A lysine projects from a short helical stretch of the target, an archaeal LexA repressor DNA-binding domain-containing protein, and the heavy-chain loops of the starting antibody Fv closed around it. Structures, like every gain, loss or preservation of binding, were computed rather than measured.

Target sequence: MSRKLTEFQKKVYDFIKEHNEMIVSNVPKNMRGAIPSLKNAGLIETFRKPVTQWASKKKLFVKSINKKHP

Starting Fv, numbered sequentially along each chain: VH: QVQLQESGPGLVKPSETLSLTCTVSGGSISSSSNEWGWIRQPPGKGLEWIGSITSGGFTSYNPSLKSRVTISVDTSKNQFSLKMNSMTAADTAVYYCARYPEDDEDDENFDYYNRLDYWGQGTLVTVSS VL: QSALTQPPSVSGAPGQRVAISCTGSSAFIEDLFRAHWYQQLPRTAPKLLIYGNSNRASGVPDRFSGSQSGTSASLVITGLQPEDEADYFCQSLDINTLAEVFGTGTKVTVL

Backbone model:
Amino acid sequence: MSRKLTEFQKKVYDFIKEHNEMIVSNVPKNMRGAIPSLKNAGLIETFRKPVTQWASKKKLFVKSINKKHP
Amino acid sequence: QVQLQESGPGLVKPSETLSLTCTVSGGSISSSSNEWGWIRQPPGKGLEWIGSITSGGFTSYNPSLKSRVTISVDTSKNQFSLKMNSMTAADTAVYYCARYPEDDEDDENFDYYNRLDYWGQGTLVTVSS
Amino acid sequence: QSALTQPPSVSGAPGQRVAISCTGSSAFIEDLFRAHWYQQLPRTAPKLLIYGNSNRASGVPDRFSGSQSGTSASLVITGLQPEDEADYFCQSLDINTLAEVFGTGTKVTVL
């Protein structure tokens, strides 16, 4: 059972989906408030990975979850 | 310690375009998770947010100003800029640049990073005939 | 259009408590409402005092505190000092337009 998204949450979801995967620091700060609720709804996920394959430090990324769900 | 300094003309003729630059020192625009904003204040009045830009180049604008505002970043000069077309007397104000703080990599609470933690000293722009 | 309404002025004697309200128009939503507060001394740039409703910025004395109720926020100054005489602005996000909105501003006068 999924909760109906607010207009704000839809706008942020569409922004993330348009970029598929992006570093969180590039998500505008006025959009970040939706990340927890979109994660909880299973529409996006966050994860840590190196920016390049040889970088030792990991950064937080966000990506859309491509679910085909009627 | 990061410092911001506005520069540009103090006088603009009606109908012309304002161009302001904010120079960032003590840190790099391209190497931070900061976001950068422009705010103005007409003399004796309140603060009005103009817009903001991320390090990646994504912009957000005040809807009442959006049709005539462009914000851009120049990482090679460590600067970000404001252009505002079609200036009128109502646009006379002190213009500030300001910083949204860096992300804390260990903190996943995202809903108050839209605060402005450092401000430039401001530059008065007068629009006069 | 969204608005954040503040009283135009409040005043108090040294040592007293003053409170400044910041009331969101019907366009704000309680669950997403987060207020930030700025102090602007005469002829200076604004300085961040409080963020996320109640968190003090670095170096801000603990006589400044903030809180939220519904789509309203409050800044409280206890132990009022002469140097607290300034303009105070709240700020919050309009989640529909993604625009930052500043409050109408409150002048604090120390009597």
């Amino acid at each position: 059972m999924s909760r109906k998204l607010t207009e704000f949450q839809k706008k942020v979801y569409d922004f993330i989906k348009e970029h598929n995967e992006m570093i969180v620091s590039n998500v505008p700060k006025n959009m970040r408030g939706a990340i927890p609720s979109l994660k909880n709804a299973g529409l996006i996920e966050t994860f840590r990975k190196p920016v390049t394959q040889w970088a030792s430090k990991k950064k937080l990324f966000v990506k859309s979850i491509n679910k085909k769900h009627p | 310690q990061v410092q911001l300094q506005e520069s540009g003309p103090g006088l603009v003729k009606p109908s012309e375009t304002l161009s302001l630059t904010c120079t960032v020192s003590g840190g790099s625009i391209s190497s931070s998770s900061n976001e950068w904003g422009w705010i103005r204040q007409p003399p004796g009045k309140g603060l009005e947010w103009i817009g903001s830009i991320t390090s990646g180049g994504f912009t957000s604008y005040n809807p009442s100003l959006k049709s005539r505002v462009t914000i851009s970043v120049d990482t090679s000069k460590n600067q970000f800029s404001l252009k505002m077309n079609s200036m009128t007397a109502a646009d006379t104000a002190v213009y500030y640049c300001a910083r949204y703080p860096e992300d804390d990599e260990d903190d996943e609470n995202f809903d108050y990073y839209n605060r402005l933690d450092y401000w430039g000293q401001g530059t008065l722009v007068t629009v006069s005939s | 259009q969204s608005a954040l309404t503040q009283p135009p002025s409040v005043s108090g004697a040294p040592g007293q408590r003053v409170a400044i309200s910041c009331t969101g128009s019907s366009a704000f939503i309680e669950d997403l409402f987060r207020a930030h507060w700025y102090q602007q001394l005469p002829r200076t740039a604004p300085k961040l005092l409080i963020y996320g409703n109640s968190n003090r910025a670095s170096g801000v004395p603990d006589r400044f505190s903030g809180s939220q109720s519904g789509t309203s926020a409050s800044l409280v100054i206890t132990g009022l000092q002469p140097e607290d005489e300034a303009d105070y602005f709240c700020q919050s996000l309009d989640i529909n337009t993604l625009a930052e909105v500043f409050g109408t501003g409150t002048k604090v006068t120390v009597l």

The lysine is target Lys29; antibody residues are identified as heavy or light.

The first variant changed light leucine 32 to valine in CDR-L1, where the leucine rested against target Phe8. The edit was predicted to strengthen the interaction and was carried forward. Valine made no lasting target contact, but light Glu30 now met Phe8, heavy Glu35 reached target Pro28, and heavy Glu108 hydrogen-bonded to target Thr46. The shorter side chain may have let the Fv settle differently.

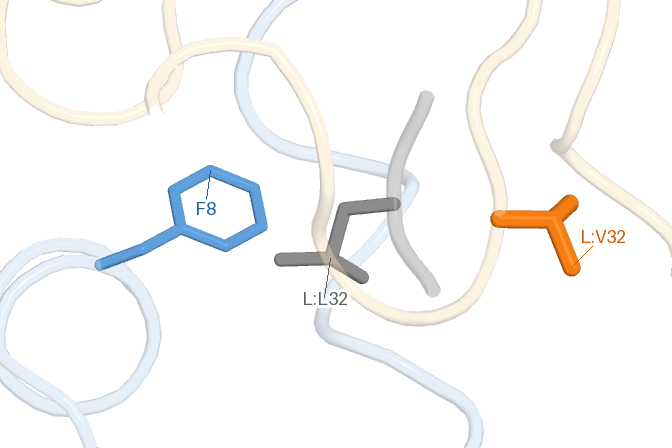
Light leucine 32 to valine beside target Phe8, with the old side chain gray, the new one orange and the target blue. In every panel, a dashed line is a polar contact in that particular model; only those that persist from model to model count as bonds in the text.

Heavy phenylalanine 58 to leucine was paired with heavy aspartate 106 to proline. The CDR-H2 ring lay against target Phe15, His19, Met22 and Asn26, while the CDR-H3 aspartate grazed target Arg48. Benchmarked against the running best, the variant ranked far lower for predicted binding. It could not be placed reliably, perhaps because aromatic packing was lost or proline constrained the loop.

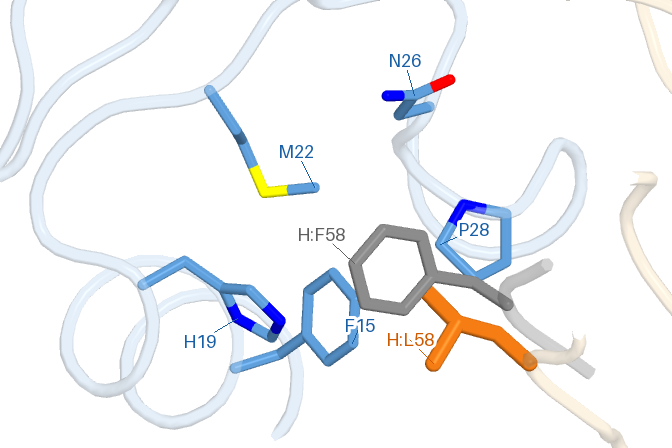
Heavy phenylalanine 58 to leucine near target Phe15, His19 and Met22.

Heavy phenylalanine 58 to arginine replaced the same ring, alongside heavy phenylalanine 110 to tyrosine, at a CDR-H3 position touching target Val24, Arg32, Ile35 and Leu60. If tested, this pair would be expected to fall far behind the running best. No dependable complex emerged. A charge on the largely nonpolar patch beneath heavy 58 was a plausible cause, though not an isolated one.

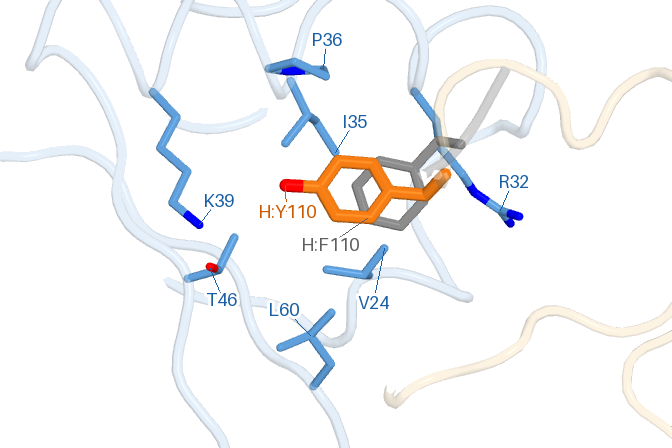
Heavy phenylalanine 110 to tyrosine among target Val24, Arg32, Ile35 and Leu60.

The next variant combined heavy glutamate 35 to tyrosine, threonine 54 to tyrosine and asparagine 114 to glutamate. Heavy Glu35 hydrogen-bonded to the target Lys29 backbone, heavy Thr54 engaged target Asn26 and Pro28, and heavy Asn114 brushed Lys29. Together the edits greatly weakened the modelled interaction. The binding geometry became uncertain, possibly because the bulky rings crowded this segment.

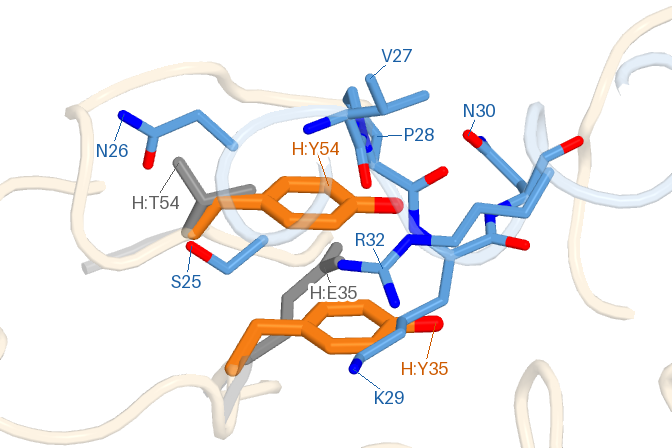
Heavy threonine 54 to tyrosine and glutamate 35 to tyrosine, overlaid on the earlier pose near target Asn26, Pro28 and Lys29.

Heavy serine 55 to glutamate, heavy tyrosine 113 to histidine and light leucine 98 to glutamate came together. On the target, the serine skimmed Asn26, the tyrosine leaned on Lys29, and the leucine covered Phe8 and Met31. Computed binding ranked far below that of the running best. Without a trustworthy structure, burial of charge near Phe8 remained only one possible explanation.

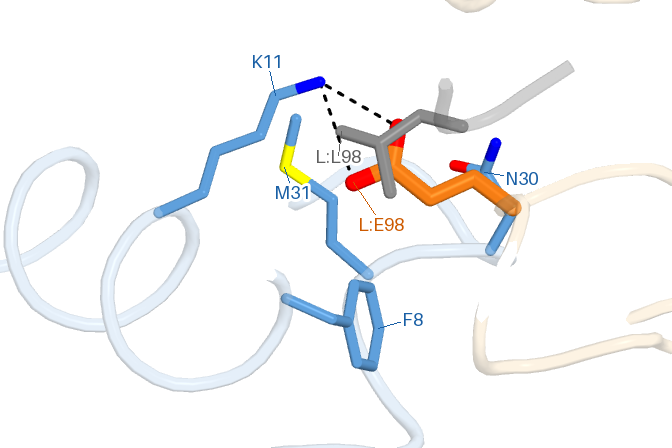
Light leucine 98 to glutamate near target Phe8 and Met31.

Light leucine 98 to aspartate altered that CDR-L3 position alone, where the backbone also hydrogen-bonded to target Asn30. In a test, it would be expected to trail the running best by a wide margin. No convincing arrangement was found. A short, charged side chain probably could not replace leucine against aromatic and sulfur-containing neighbours.

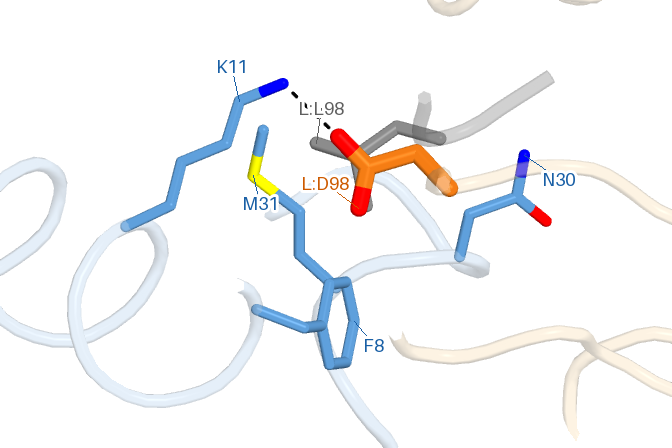
Light leucine 98 to aspartate near target Phe8, Asn30 and Met31.

Heavy aspartate 103 to glycine replaced a CDR-H3 residue that formed salt bridges with target Lys29 and Arg32. The predicted effect was a weaker interaction. Glycine scarcely reached Lys29, and new packing between heavy Glu105 and target Lys59 apparently did not make up for the lost charge pairing.

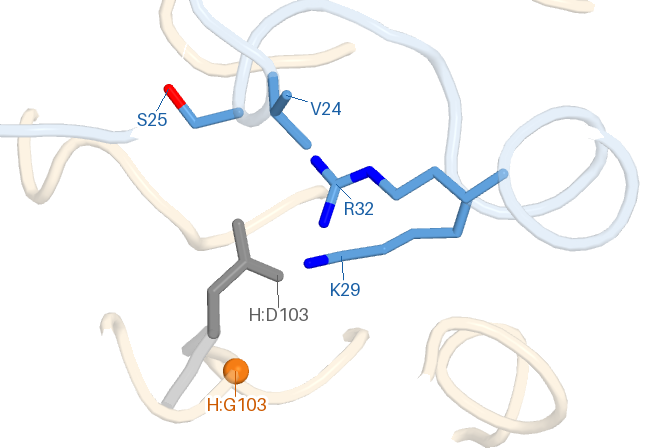
Heavy aspartate 103 to glycine beside target Lys29 and Arg32.

Heavy threonine 54 to serine changed the CDR-H2 residue that hydrogen-bonded to target Asn26 and nestled against it and Pro28. Set against the running best, the variant ranked far lower for modelled binding. Its placement was unresolved. Since serine retains the hydroxyl, threonine's methyl group probably supplied packing or held that hydroxyl in position.

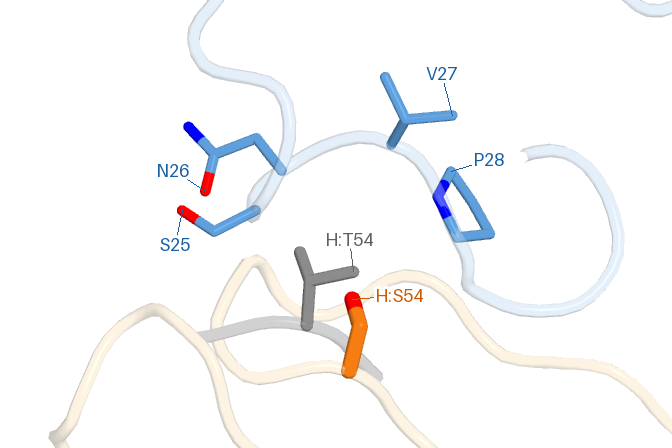
Heavy threonine 54 to serine beside target Asn26 and Pro28.

Another variant joined heavy glutamate 35 to lysine, heavy glutamate 108 to alanine and light glutamate 30 to isoleucine. Their respective target partners had been Pro28 and Lys29; Lys39, Thr46 and Leu60; and Phe8 and Gln9. It was expected to come out far behind the running best. No contacts could be assigned securely, but removing acids and adding a lysine plausibly suited this basic surface poorly.

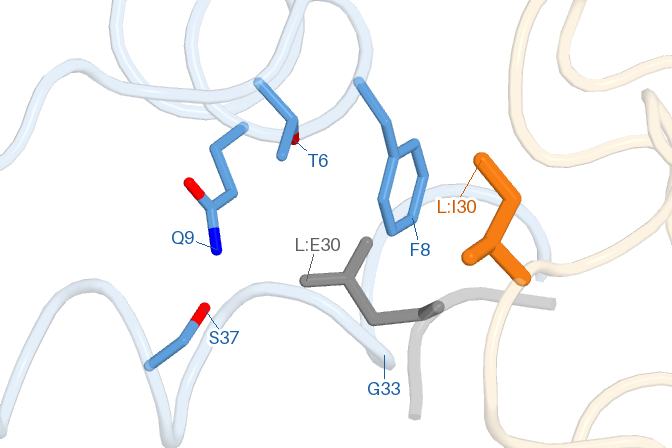
Light glutamate 30 to isoleucine, overlaid on the earlier pose near target Phe8 and Gln9.

Heavy serine 33 to aspartate accompanied heavy threonine 54 to glycine. The CDR-H1 serine touched target Ser25 and bonded through its backbone to Lys29; the threonine sat on target Asn26 and Pro28. The pair sharply weakened the computed interaction and yielded no reliable complex. Losing the threonine might have sufficed, given the earlier result with serine there.

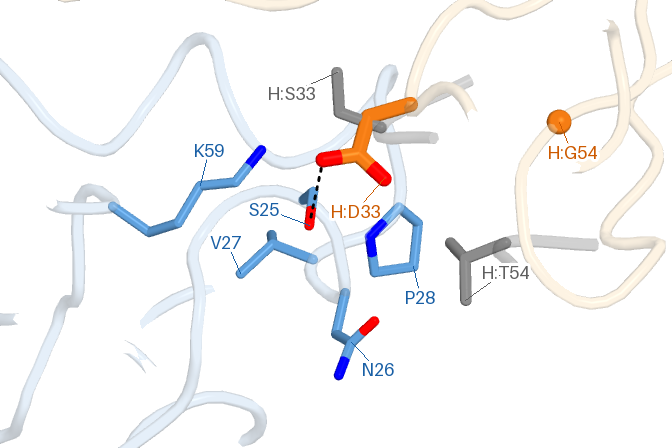
Heavy serine 33 to aspartate and threonine 54 to glycine near target Ser25, Asn26 and Pro28.

Light leucine 93 to tyrosine enlarged a CDR-L3 side chain lying against target Asn30. Compared with the running best, it ranked lower for predicted binding. Yet tyrosine kept that contact, hydrogen-bonded to the Asn30 backbone and reached target Phe8. The contacts did not explain the decline.

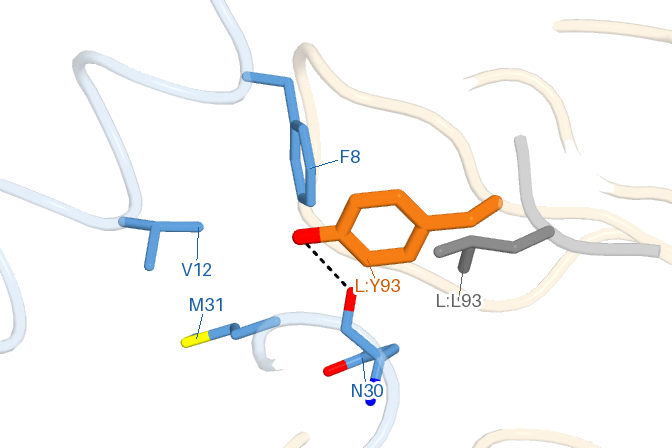
Light leucine 93 to tyrosine near target Phe8 and Asn30.

Heavy phenylalanine 58 to proline, aspartate 103 to glutamate and tyrosine 113 to phenylalanine followed. The original residues met, respectively, the target's Phe15 patch, its Lys29 and Arg32, and Lys29 again. If tested, the combination would be expected to finish far behind the running best. Its orientation was uncertain. Proline, which removes the aromatic ring and restricts the backbone, was the likeliest cause, although the edits were not separated.

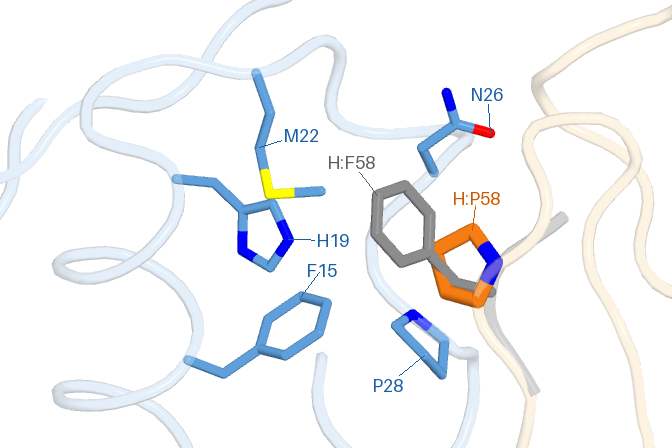
Heavy phenylalanine 58 to proline, overlaid on the earlier pose near target Phe15, His19 and Met22.

Within CDR-H3, heavy glutamate 105 to aspartate, phenylalanine 110 to tyrosine and aspartate 111 to phenylalanine were combined. The glutamate's backbone bonded to target Arg48, the phenylalanine lay among target Val24, Arg32, Ile35 and Leu60, and the aspartate had no persistent partner. These edits were predicted to strengthen the interaction greatly, and all were retained.

Heavy Asp105 added a salt bridge to Arg48 and a hydrogen bond to the Leu60 backbone. Heavy Tyr110 stayed against Val24 and hydrogen-bonded to Arg32, while heavy Phe111 covered target Arg32, Ile35, Pro36 and Leu60 and bonded backbone to backbone with Gly33. Broader nonpolar coverage may have outweighed the lost salt bridges from heavy Asp103 to Arg32 and heavy Glu108 to target Lys39. No single edit could be credited, but the tolerance of Tyr110 here cast further suspicion on the earlier heavy Arg58.

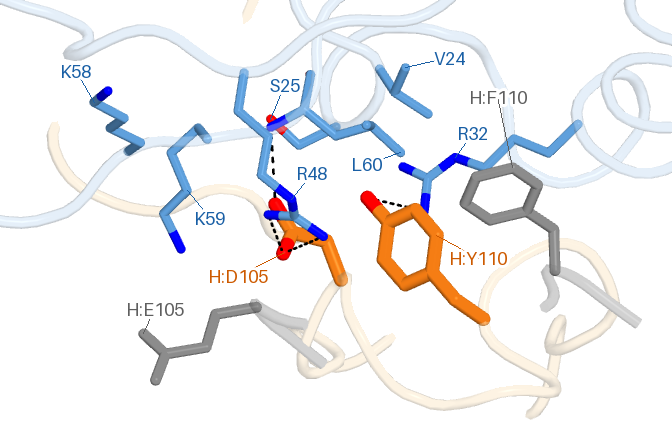
Heavy phenylalanine 110 to tyrosine and glutamate 105 to aspartate near target Val24, Arg32, Arg48 and Leu60.

Light leucine 98 to isoleucine revisited a residue now touching target Phe8 and bonded through its backbone to Asn30. Benchmarked against the new running best, it ranked about equally for predicted binding and was not kept. Isoleucine preserved these contacts and also leaned on target Lys11 and Asn30, suggesting that nonpolar bulk mattered more than branching.

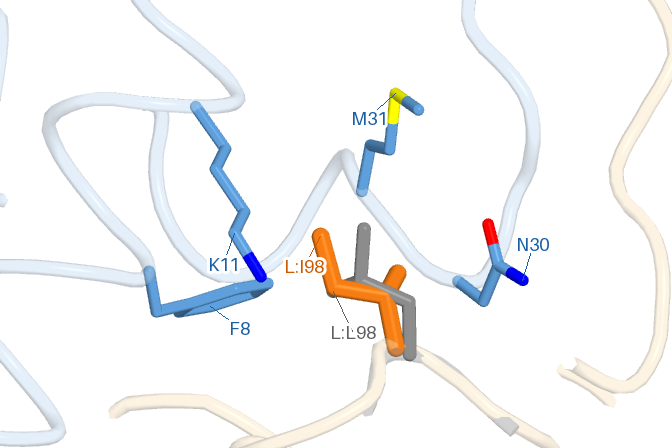
Light leucine 98 to isoleucine near target Phe8, Lys11 and Asn30.

Heavy phenylalanine 111 to tyrosine added a hydroxyl to the ring seated among target Arg32, Ile35, Pro36 and Leu60. The variant was expected to fall far short of the running best. The new tyrosine touched only target Gly33, heavy Tyr110 moved from target Val24 to Ile35 and Pro36, and heavy Asp105 lost Leu60. The largely nonpolar seat probably could not accommodate the hydroxyl.

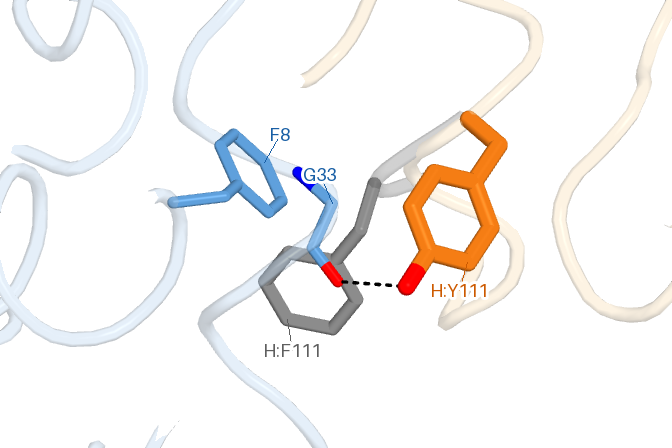
Heavy phenylalanine 111 to tyrosine near target Phe8 and Gly33, with the old binder overlaid on the new pose.

Light isoleucine 95 to threonine and light glutamate 100 to threonine changed CDR-L3, where the isoleucine met target Phe8 and the glutamate only brushed target Asn30. The pair strengthened the modelled interaction and was carried forward. Light Thr95 still touched Phe8, now joined by light Leu93, while Asn30 exchanged its hydrogen bond with heavy Ser60 for bonds with light Thr100 and heavy Asn114. A better polar fit around Asn30 was plausible, though neither edit was tried alone.

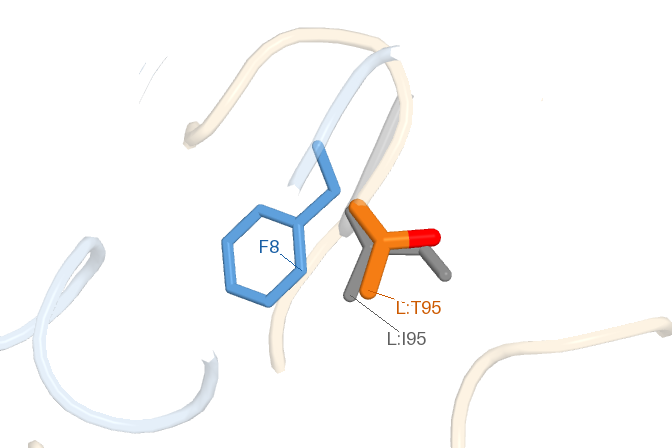
Light isoleucine 95 to threonine beside target Phe8.

This variant was the overall best, with a confidently modelled interface and predicted binding far above the start. It carried heavy Asp105, Tyr110 and Phe111, and light Val32, Thr95 and Thr100.

Final Fv: VH: QVQLQESGPGLVKPSETLSLTCTVSGGSISSSSNEWGWIRQPPGKGLEWIGSITSGGFTSYNPSLKSRVTISVDTSKNQFSLKMNSMTAADTAVYYCARYPEDDDDDENYFYYNRLDYWGQGTLVTVSS VL: QSALTQPPSVSGAPGQRVAISCTGSSAFIEDVFRAHWYQQLPRTAPKLLIYGNSNRASGVPDRFSGSQSGTSASLVITGLQPEDEADYFCQSLDTNTLATVFGTGTKVTVL

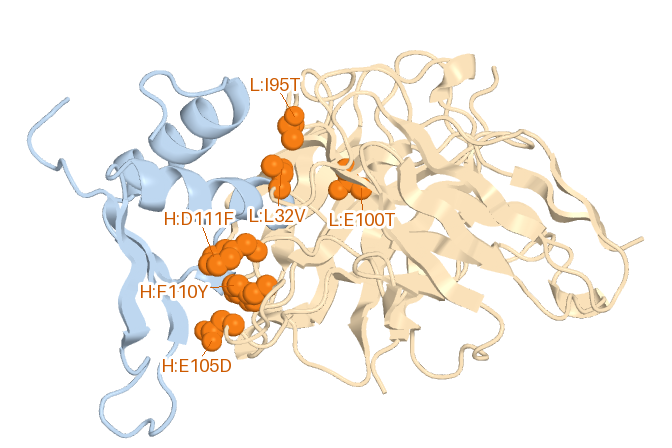
The final complex, with the target pale blue, the binder pale orange and side chains that differ from the start as orange spheres.

Overall, the predictions favored a binder that met the target's basic residues with acids: heavy Glu102 and Asp103 at Lys29, and heavy Asp105 and Asp106 at Arg48. For the target's nonpolar patches they favored phenylalanine at heavy 111 against Ile35, Pro36 and Leu60, leucine or isoleucine at light 98 against Phe8, and, on the evidence of combined edits only, phenylalanine at heavy 58 against Phe15. Threonine suited heavy 54 beside target Asn26, valine was preferred to leucine at light 32, and neutral hydrogen-bonding partners appeared to suit target Asn30. The predictions disfavored an acid at light 98, shortening heavy Thr54, removing the charge at heavy 103, and tyrosine at heavy 111 or light 93, so that even one methyl or hydroxyl group could greatly alter the expected binding.